# Substitutions in a nanobody against an anaphase-promoting complex subunit 4 WD40 domain-containing protein

Target, from Mesangiospermae: MEGIRYYEKGALALSGMPDAQSKPVLLCSLNDNTVRLYDLPSFSDRGRIFSKQEIRAIQAGPGGLFFTGDGTGELKVWQWVIDGSQTK

Starting nanobody, numbered sequentially rather than by an antibody scheme: QVQLVESGGGLVQAGGSLRLSCAASGRTFSNDDMGWFRQAPGKEREFVAVVSGSGSRTDYAHSVKGRFTISRDNAKNTVYLQMNSLKPEDTAVYYCAVSYKEGPGLLGLYWGQGTQVTVSS

This is the structural model for those sequences.
């Protein structure tokens, strides 16, 4: 395992979970109002989710769900979806 | 059906510039984050840049920050990547992507076919 860079900003919450295709992903919320995503075990950068508020908790749920709690006390429910393939 | 089509790739000398375009069709994505990923031979696909649905927020992979600029034109359902100061390590197939932000709680990506960018030294 190599290529890990893990204090870009203040990290607030971490959670590992499978995506909709059972591939392991690490979610890391930062104090810049993003959630950073990394494929595991490679730690390849899988992208960012923008939020309006700091995400302070991330929890995997059953059935491809995960939950986030932000600084205002809002709970949000997210669903992993299978990546769309391009069709003509 | 959703379709993302990238264009603007090609061969360029180190230090040069390219502008990639991605035309989205099948539905309007003005409320969805759009972005770019890339994949070099033998490597996993990696994040490059993302822009929010309104265009008001952007973020970049550390390796391209300061050199690449993402933007979007919602009237054309199109996202762009301006790549300046290109380096040989930027050589990859570049993919346009859409990432859901919120809705009924869905999170996923649609991918384009990719456009080759080759940076020679």
């Amino acid at each position: 395992m190599e290529g890990i860079r893990y204090y870009e900003k203040g990290a607030l919450a971490l959670s590992g979970m499978p995506d909709a295709q059972s591939k392991p992903v690490l979610l890391c919320s930062l104090n810049d109002n993003t959630v950073r995503l990394y494929d595991l075990p490679s730690f390849s950068d899988r992208g960012r989710i923008f939020s309006k508020q700091e995400i302070r908790a991330i929890q995997a749920g059953p059935g491809g769900l995960f939950f986030t709690g932000d600084g205002t006390g809002e709970l949000k429910v997210w669903q992993w979806v299978i990546d769309g393939s391009q069709t003509k | 059906q959703v379709q993302l089509v990238e264009s603007g790739g090609g061969l360029v000398q180190a230090g040069g510039s390219l502008r990639l375009s991605c035309a989205a069709s099948g539905r309007t994505f003005s409320n969805d984050d759009m972005g770019w990923f890339r994949q070099a031979p033998g490597k996993e696909r990696e994040f490059v840049a993302v822009v929010s649905g309104s265009g008001s927020r952007t973020d970049y992979a550390h390796s391209v920050k300061g050199r690449f600029t993402i933007s979007r034109d919602n009237a054309k359902n199109t996202v762009y990547l301006q790549m300046n100061s290109l380096k040989p390590e930027d050589t990859a197939v570049y993919y346009c992507a859409v990432s859901y932000k919120e809705g009924p709680g869905l999170l996923g990506l649609y991918w384009g076919q990719g456009t080759q960018v080759t940076v020679s030294s």

All structures and outcomes here are computed predictions, and none has been confirmed by experiment.

## Step 1: Phe52, Trp101 and Trp102

With phenylalanine in place of Ser52 and tryptophan in place of both Lys101 and Glu102, the binder is predicted to bind far less tightly than the starting design, our first reference. In the reference, CDR2's Ser52 rests against target Phe50, while the two CDR3 residues make little contact. The variant has no reliable pose, perhaps because the large rings crowd these loops.

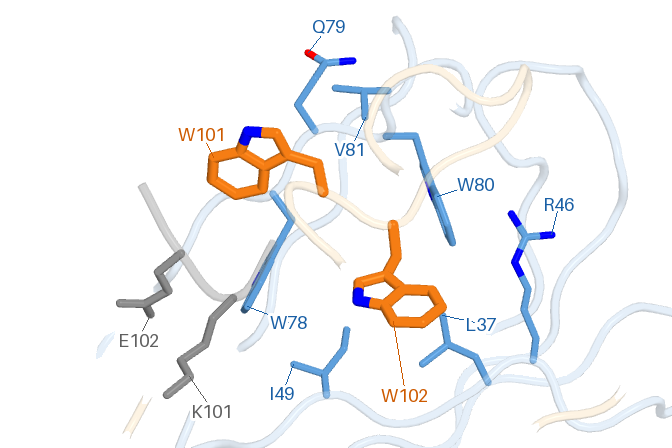
Trp101 and Trp102 with target Ile49, Trp78 and Trp80; old side chains are gray, new ones orange and target residues blue. The close-ups each come from a single predicted structure, whose polar contacts are dashed; the text goes by what most predictions agree on, which may be fewer bonds.

## Step 2: Asn33, Asp102 and Asp110

With asparagine in place of Asp33 and aspartate in place of both Glu102 and Tyr110, the modelled binder appears to fall far short of the reference. CDR1's Asp33 normally lies against target Phe50, and Tyr110 against target Gly84. These modest contacts do not explain why no convincing complex emerges.

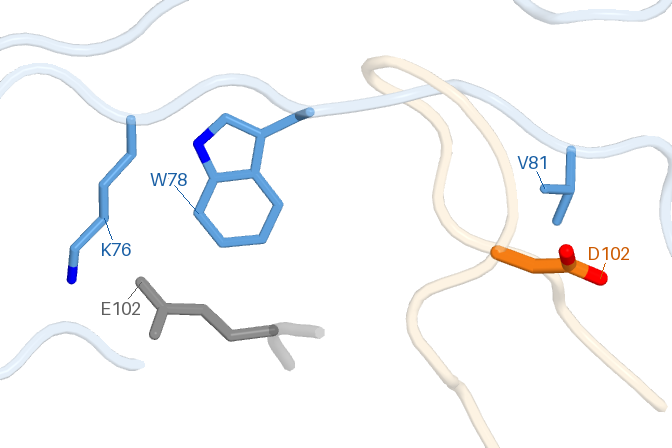
Asp102 with target Lys76, Trp78 and Val81.

## Step 3: Leu51, Pro57 and Ser110

Leucine in place of Val51, proline in place of Arg57 and serine in place of Tyr110 greatly hinder predicted binding. The reference's Arg57 lies against target Phe50 and hydrogen-bonds to the target backbone at Asp32, Asn33 and Ser51. Proline cannot donate such bonds, which may contribute to the uncertain pose.

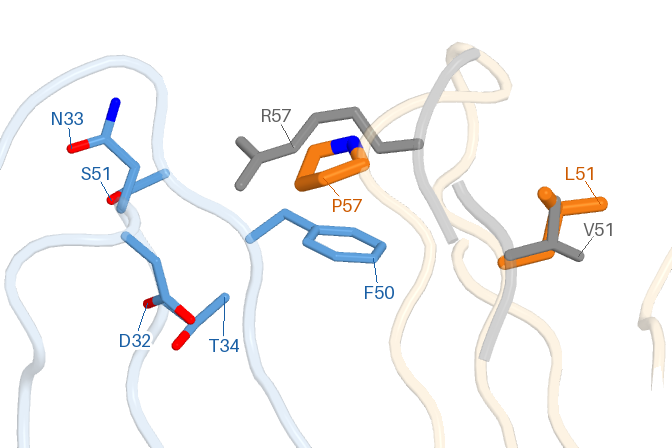
Pro57 and Leu51 with target Asp32, Asn33, Phe50 and Ser51.

## Step 4: Glu59, Val101 and Asp108

The variant with glutamate in place of Asp59, valine in place of Lys101 and aspartate in place of Gly108 is modelled as a much weaker binder. CDR2's Asp59 forms salt bridges with target Arg36 and Arg48. Glutamate keeps the charge but lengthens the reach; without a dependable pose, its effect cannot be separated from the CDR3 substitutions.

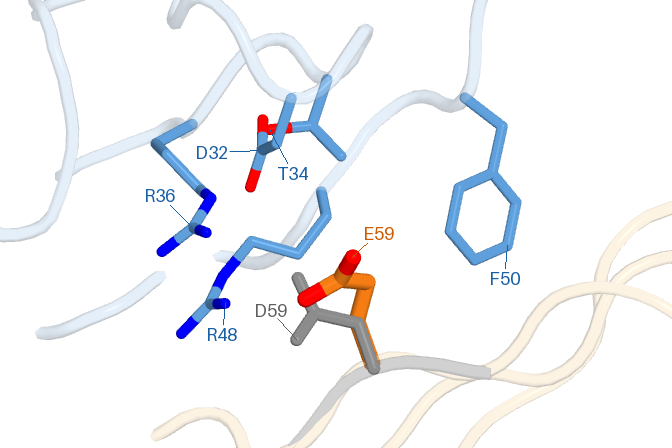
Glu59 with target Asp32, Arg36 and Arg48.

## Step 5: Pro100, Phe105 and Ser106

Versus the reference, the variant with proline in place of Tyr100, phenylalanine in place of Gly105 and serine in place of Leu106 is predicted to be the stronger binder. Phe105 keeps glycine's backbone hydrogen bond to target Gln79 and adds packing against target Lys76 and Trp78, a plausible source of the gain. Ser106 retains leucine's contact with target Val81 but loses that with target Gln79, and Pro100 makes no lasting contact. This becomes the reference.

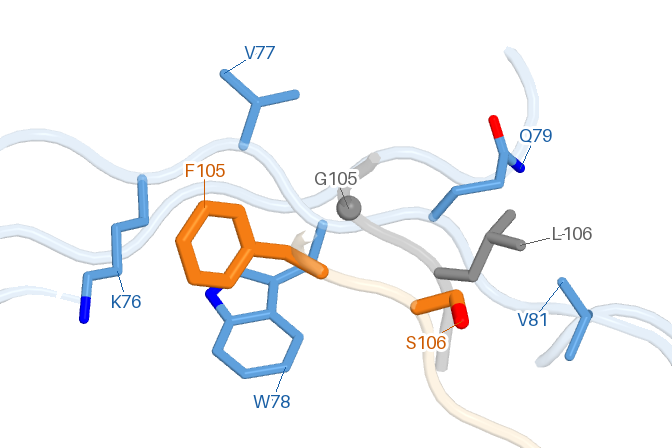
Phe105 and Ser106 with target Lys76, Trp78, Gln79 and Val81.

## Step 6: Ser57, Met107 and Tyr109

With serine in place of Arg57, methionine in place of Leu107 and tyrosine in place of Leu109, the binder is expected to bind less tightly. Ser57 still touches target Phe50 but lacks arginine's hydrogen bonds. Met107 stays against target Ile49 and Trp80 while trading target Phe66 for Leu37. Tyr109 preserves the backbone bonds to target Asp83 and Gly84, so the other two substitutions seem likelier causes.

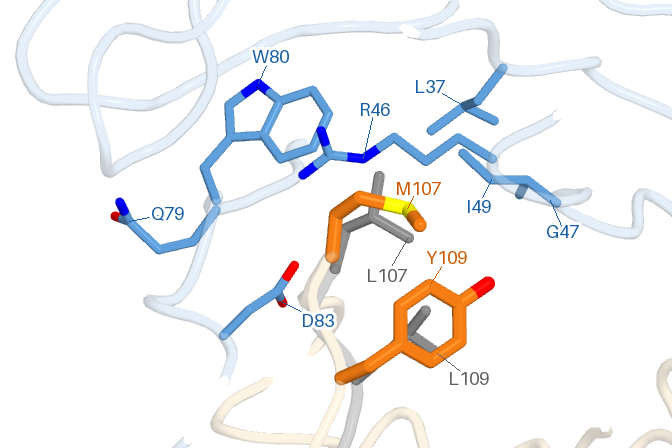
Met107 and Tyr109 with target Leu37, Ile49, Trp80 and Asp83.

## Step 7: Arg50, Ile58 and Asn110

With arginine in place of Val50, isoleucine in place of Thr58 and asparagine in place of Tyr110, the computed binder badly underperforms the reference. CDR2's Val50 sits against target Arg48 and Phe50, whereas Thr58 and Tyr110 only graze the target. A long cation beside target Arg48 could be repelled, though no trustworthy pose confirms this.

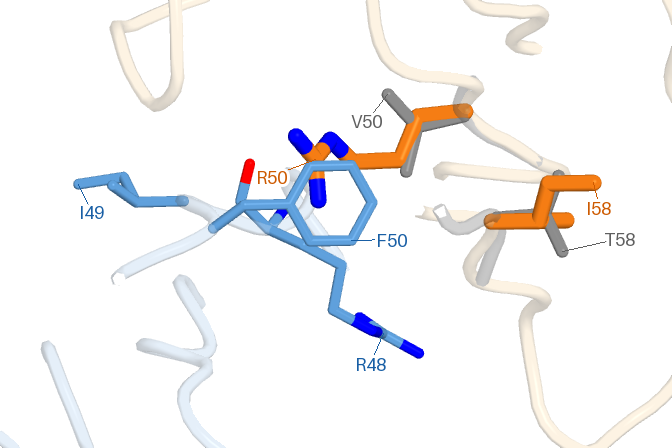
Arg50 and Ile58 with target Arg48, Ile49 and Phe50.

## Step 8: Pro59, Tyr105 and Gly109

Proline in place of Asp59, tyrosine in place of Phe105 and glycine in place of Leu109 sharply reduce predicted binding, leaving the pose unresolved. Proline cannot form aspartate's salt bridges, and glycine may loosen the backbone that bonds to target Asp83 and Gly84.

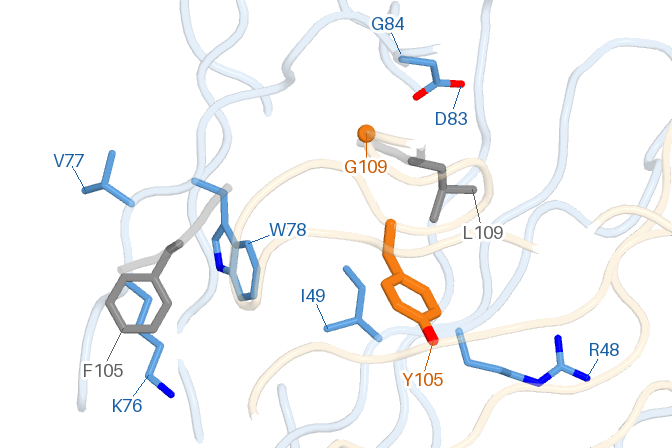
Tyr105 and Gly109 with target Lys76, Trp78, Asp83 and Gly84.

## Step 9: Leu33, Ile51 and Phe107

The variant with leucine in place of Asp33, isoleucine in place of Val51 and phenylalanine in place of Leu107 is modelled as a far weaker binder, with no clear pose. Asp33 and Val51 only brush target Phe50, but Leu107 nestles among target Ile49, Phe66 and Trp80. A rigid ring may fit that hydrophobic patch poorly.

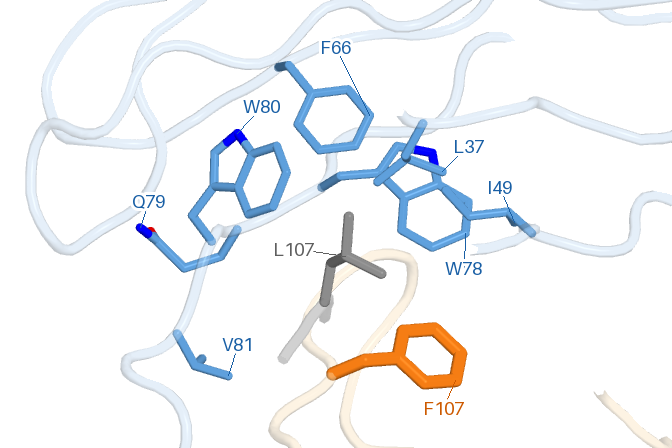
Phe107 with target Ile49, Phe66 and Trp80.

## Step 10: Ala105, Arg108 and Asn110

Versus the reference, the variant with alanine in place of Phe105, arginine in place of Gly108 and asparagine in place of Tyr110 is predicted to be much weaker. Alanine removes the ring that meets target Lys76 and Trp78, and arginine adds bulk near target Val81 and Asp83. Either might account for the unsettled pose.

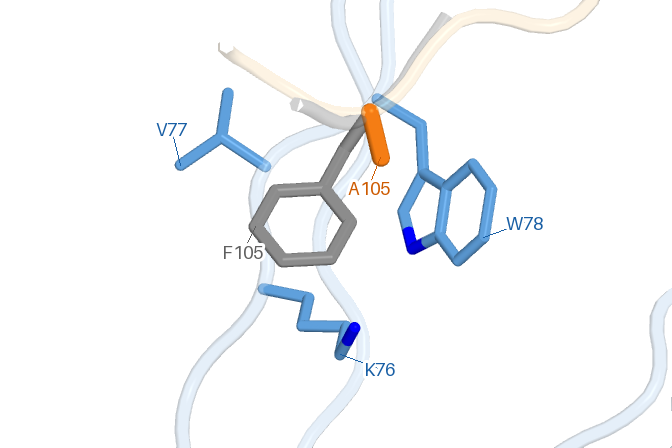
Ala105 with target Lys76, Val77 and Trp78.

## Step 11: Gly59, Trp106 and Phe107

With glycine in place of Asp59, tryptophan in place of Ser106 and phenylalanine in place of Leu107, the binder is expected to bind far less tightly. No credible pose results. Glycine cannot pair with the target's arginines, and the neighboring rings may crowd CDR3 near target Val81.

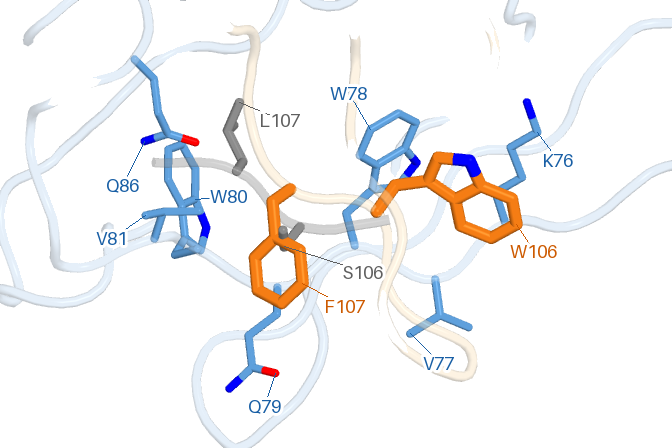
Trp106 and Phe107 with target Trp78, Trp80 and Val81.

## Step 12: Gly51, Tyr57 and Tyr107

With glycine in place of Val51 and tyrosine in place of both Arg57 and Leu107, the modelled binder trails the reference by a wide margin. Its placement is uncertain, but Tyr57 probably cannot reproduce arginine's hydrogen bonds, and Tyr107 brings bulk and a hydroxyl to a hydrophobic site.

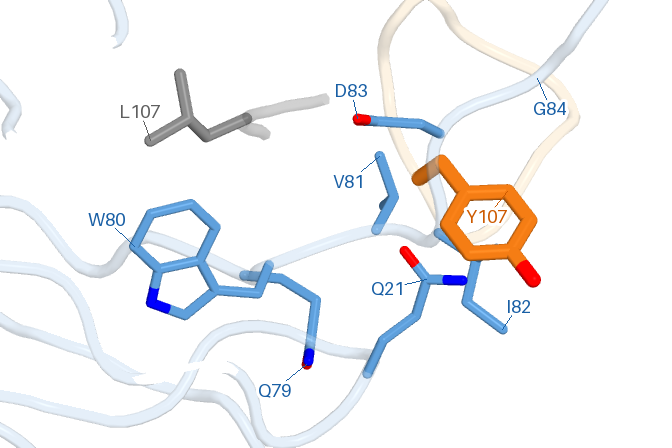
Tyr107 with target Gln79, Trp80 and Val81.

## Step 13: Val52, Asp107 and Phe108

Valine in place of Ser52, aspartate in place of Leu107 and phenylalanine in place of Gly108 severely hinder predicted binding. Burying a charge against target Ile49, Phe66 and Trp80 should be costly, although the model offers no firm pose to inspect.

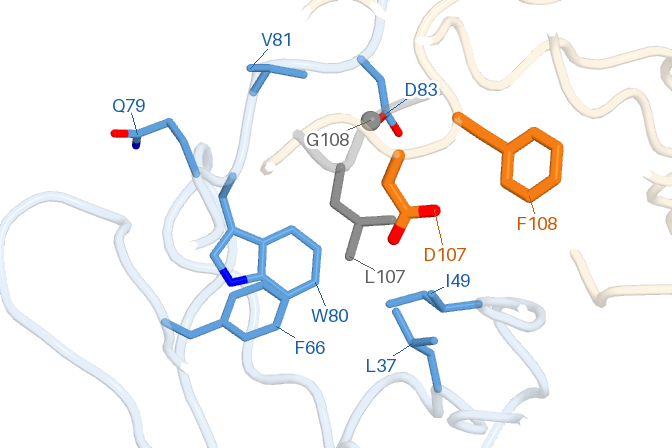
Asp107 and Phe108 with target Ile49, Phe66, Trp80 and Val81.

## Step 14: Asp52, Gly106 and Asn110

The variant with aspartate in place of Ser52, glycine in place of Ser106 and asparagine in place of Tyr110 is modelled as a stronger binder and becomes the reference. Asp52 stays against target Phe50, and Asn110 settles against target Gly84. Gly106 exchanges serine's contact with target Val81 for a backbone hydrogen bond to target Arg46, suggesting that its flexibility lets CDR3 rearrange.

Elsewhere, binder Pro104 gains contact with target Ile49, and binder Trp111 hydrogen-bonds to target Asp83. In exchange, binder Phe105 leaves target Trp78 and Gln79, and binder Leu4 loses its bond to target Gln86. Asn110 also appears in steps 7 and 10, a reminder that a variant's outcome need not reflect each of its substitutions.

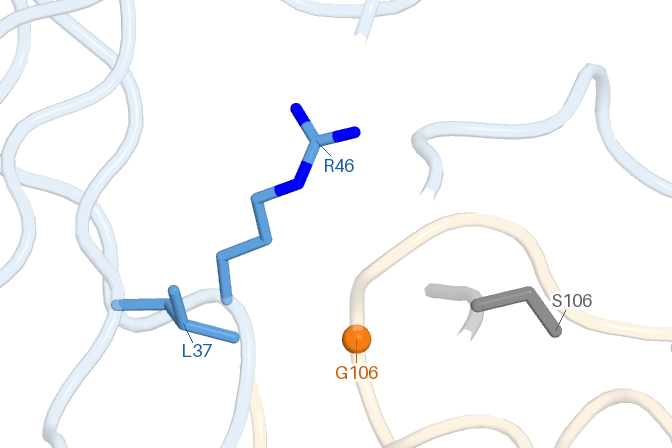
Gly106 with target Leu37 and Arg46.

## Step 15: Asn101, Asp104 and Thr110

Versus the reference, the variant with asparagine in place of Lys101, aspartate in place of Pro104 and threonine in place of Asn110 is predicted to be stronger. Neither residue at 101 makes steady contact, Asp104 keeps target Trp78 but loses target Ile49, and Thr110 only skims target Gly84 and Ser85. The contacts leave the gain unexplained. All three substitutions carry forward.

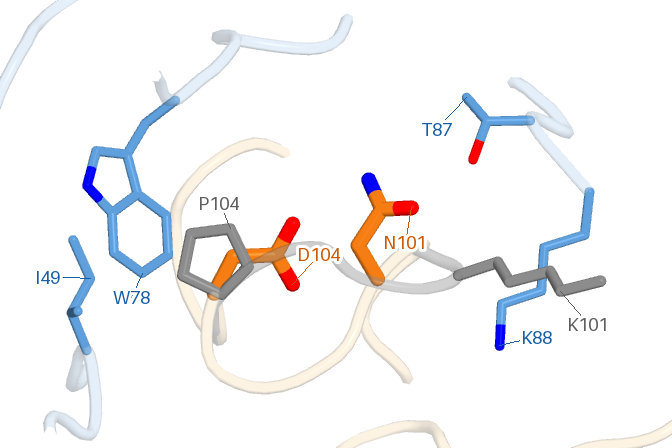
Asp104 and Asn101 with target Ile49, Trp78 and Lys88.

## Step 16: Glu52, Ser59 and Phe107

With glutamate in place of Asp52, serine in place of Asp59 and phenylalanine in place of Leu107, the binder is expected to bind far less tightly. It adopts a different pose, in which Glu52 forms a salt bridge with target Lys52 and Ser59 bonds to that residue's backbone. These gains apparently cannot offset losing the salt bridges to target Arg36 and Arg48, or position 107's contacts with target Phe66, Trp78 and Trp80.

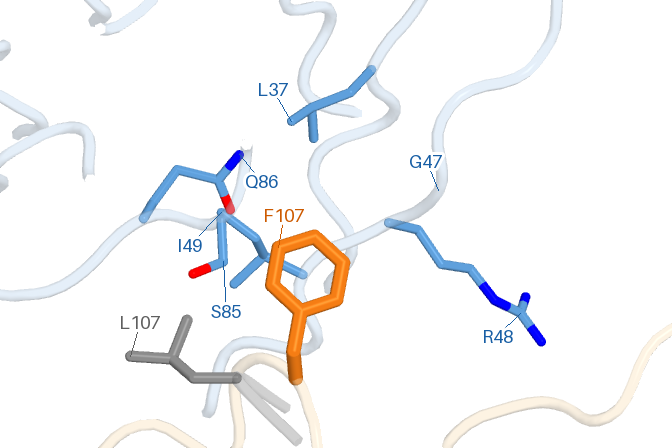
Phe107 with target Ile49, Ser85 and Gln86.

## Step 17: Asp101, Lys103 and Ser109

With aspartate in place of Asn101, lysine in place of Gly103 and serine in place of Leu109, the computed binder falls far below the reference and has no reliable pose. Gly103 hydrogen-bonds backbone to backbone with target Phe50, a close approach that a lysine side chain may disturb.

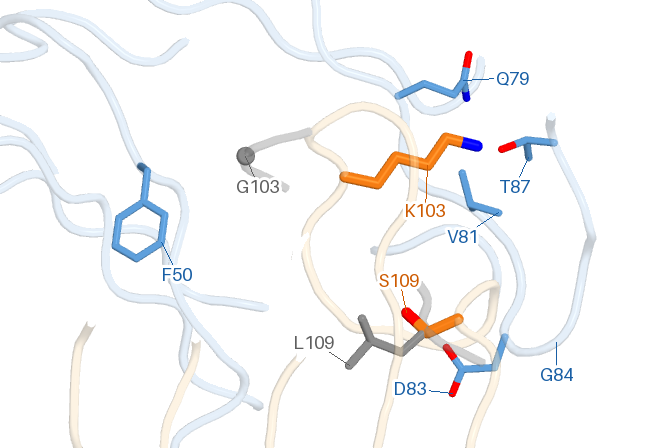
Lys103 and Ser109 with target Phe50, Asp83 and Gly84.

## The resulting design

The best design comes from step 15 and combines Asp52, Pro100, Asn101, Asp104, Phe105, Gly106 and Thr110. It is predicted to bind far better than the start, with moderate confidence in the interface.

Final sequence: QVQLVESGGGLVQAGGSLRLSCAASGRTFSNDDMGWFRQAPGKEREFVAVVDGSGSRTDYAHSVKGRFTISRDNAKNTVYLQMNSLKPEDTAVYYCAVSPNEGDFGLGLTWGQGTQVTVSS

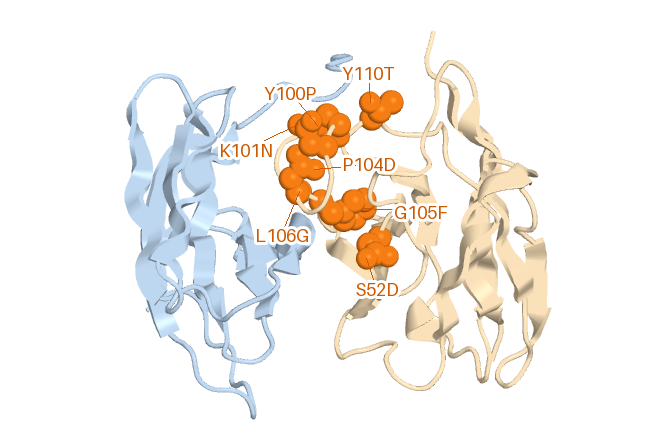
The final complex, with the target pale blue, the binder pale orange and substituted side chains as orange spheres.

## What this target wants from a binder

Because substitutions come in groups, these preferences are inferences. In CDR2, the predictions favor a compact hydrophobic Val50 against target Arg48 and Phe50, Arg57 donating hydrogen bonds to the target backbone, and an acidic Asp59 pairing with target Arg36 and Arg48. The binder's framework adds Phe37 and Phe47 against the target strand from Asp45 to Arg48, and Trp111 at target Asp83.

In CDR3, they favor aliphatic Leu107 against target Ile49, Phe66, Trp78 and Trp80. Much of the remaining contact uses the binder's backbone: Gly103 bonds to target Phe50, Phe105 to target Arg48, Gly106 to target Arg46, and Leu109 to target Asp83 and Gly84. Binder positions 52, 101, 104 and 110 accept small polar side chains.

The predictions discourage aromatic or charged residues at binder position 107, a positive charge at 50, and larger residues in place of Gly103 or Gly108. Every variant that replaces Arg57, Asp59 or Leu107 is predicted to bind worse, so these are the first residues to preserve.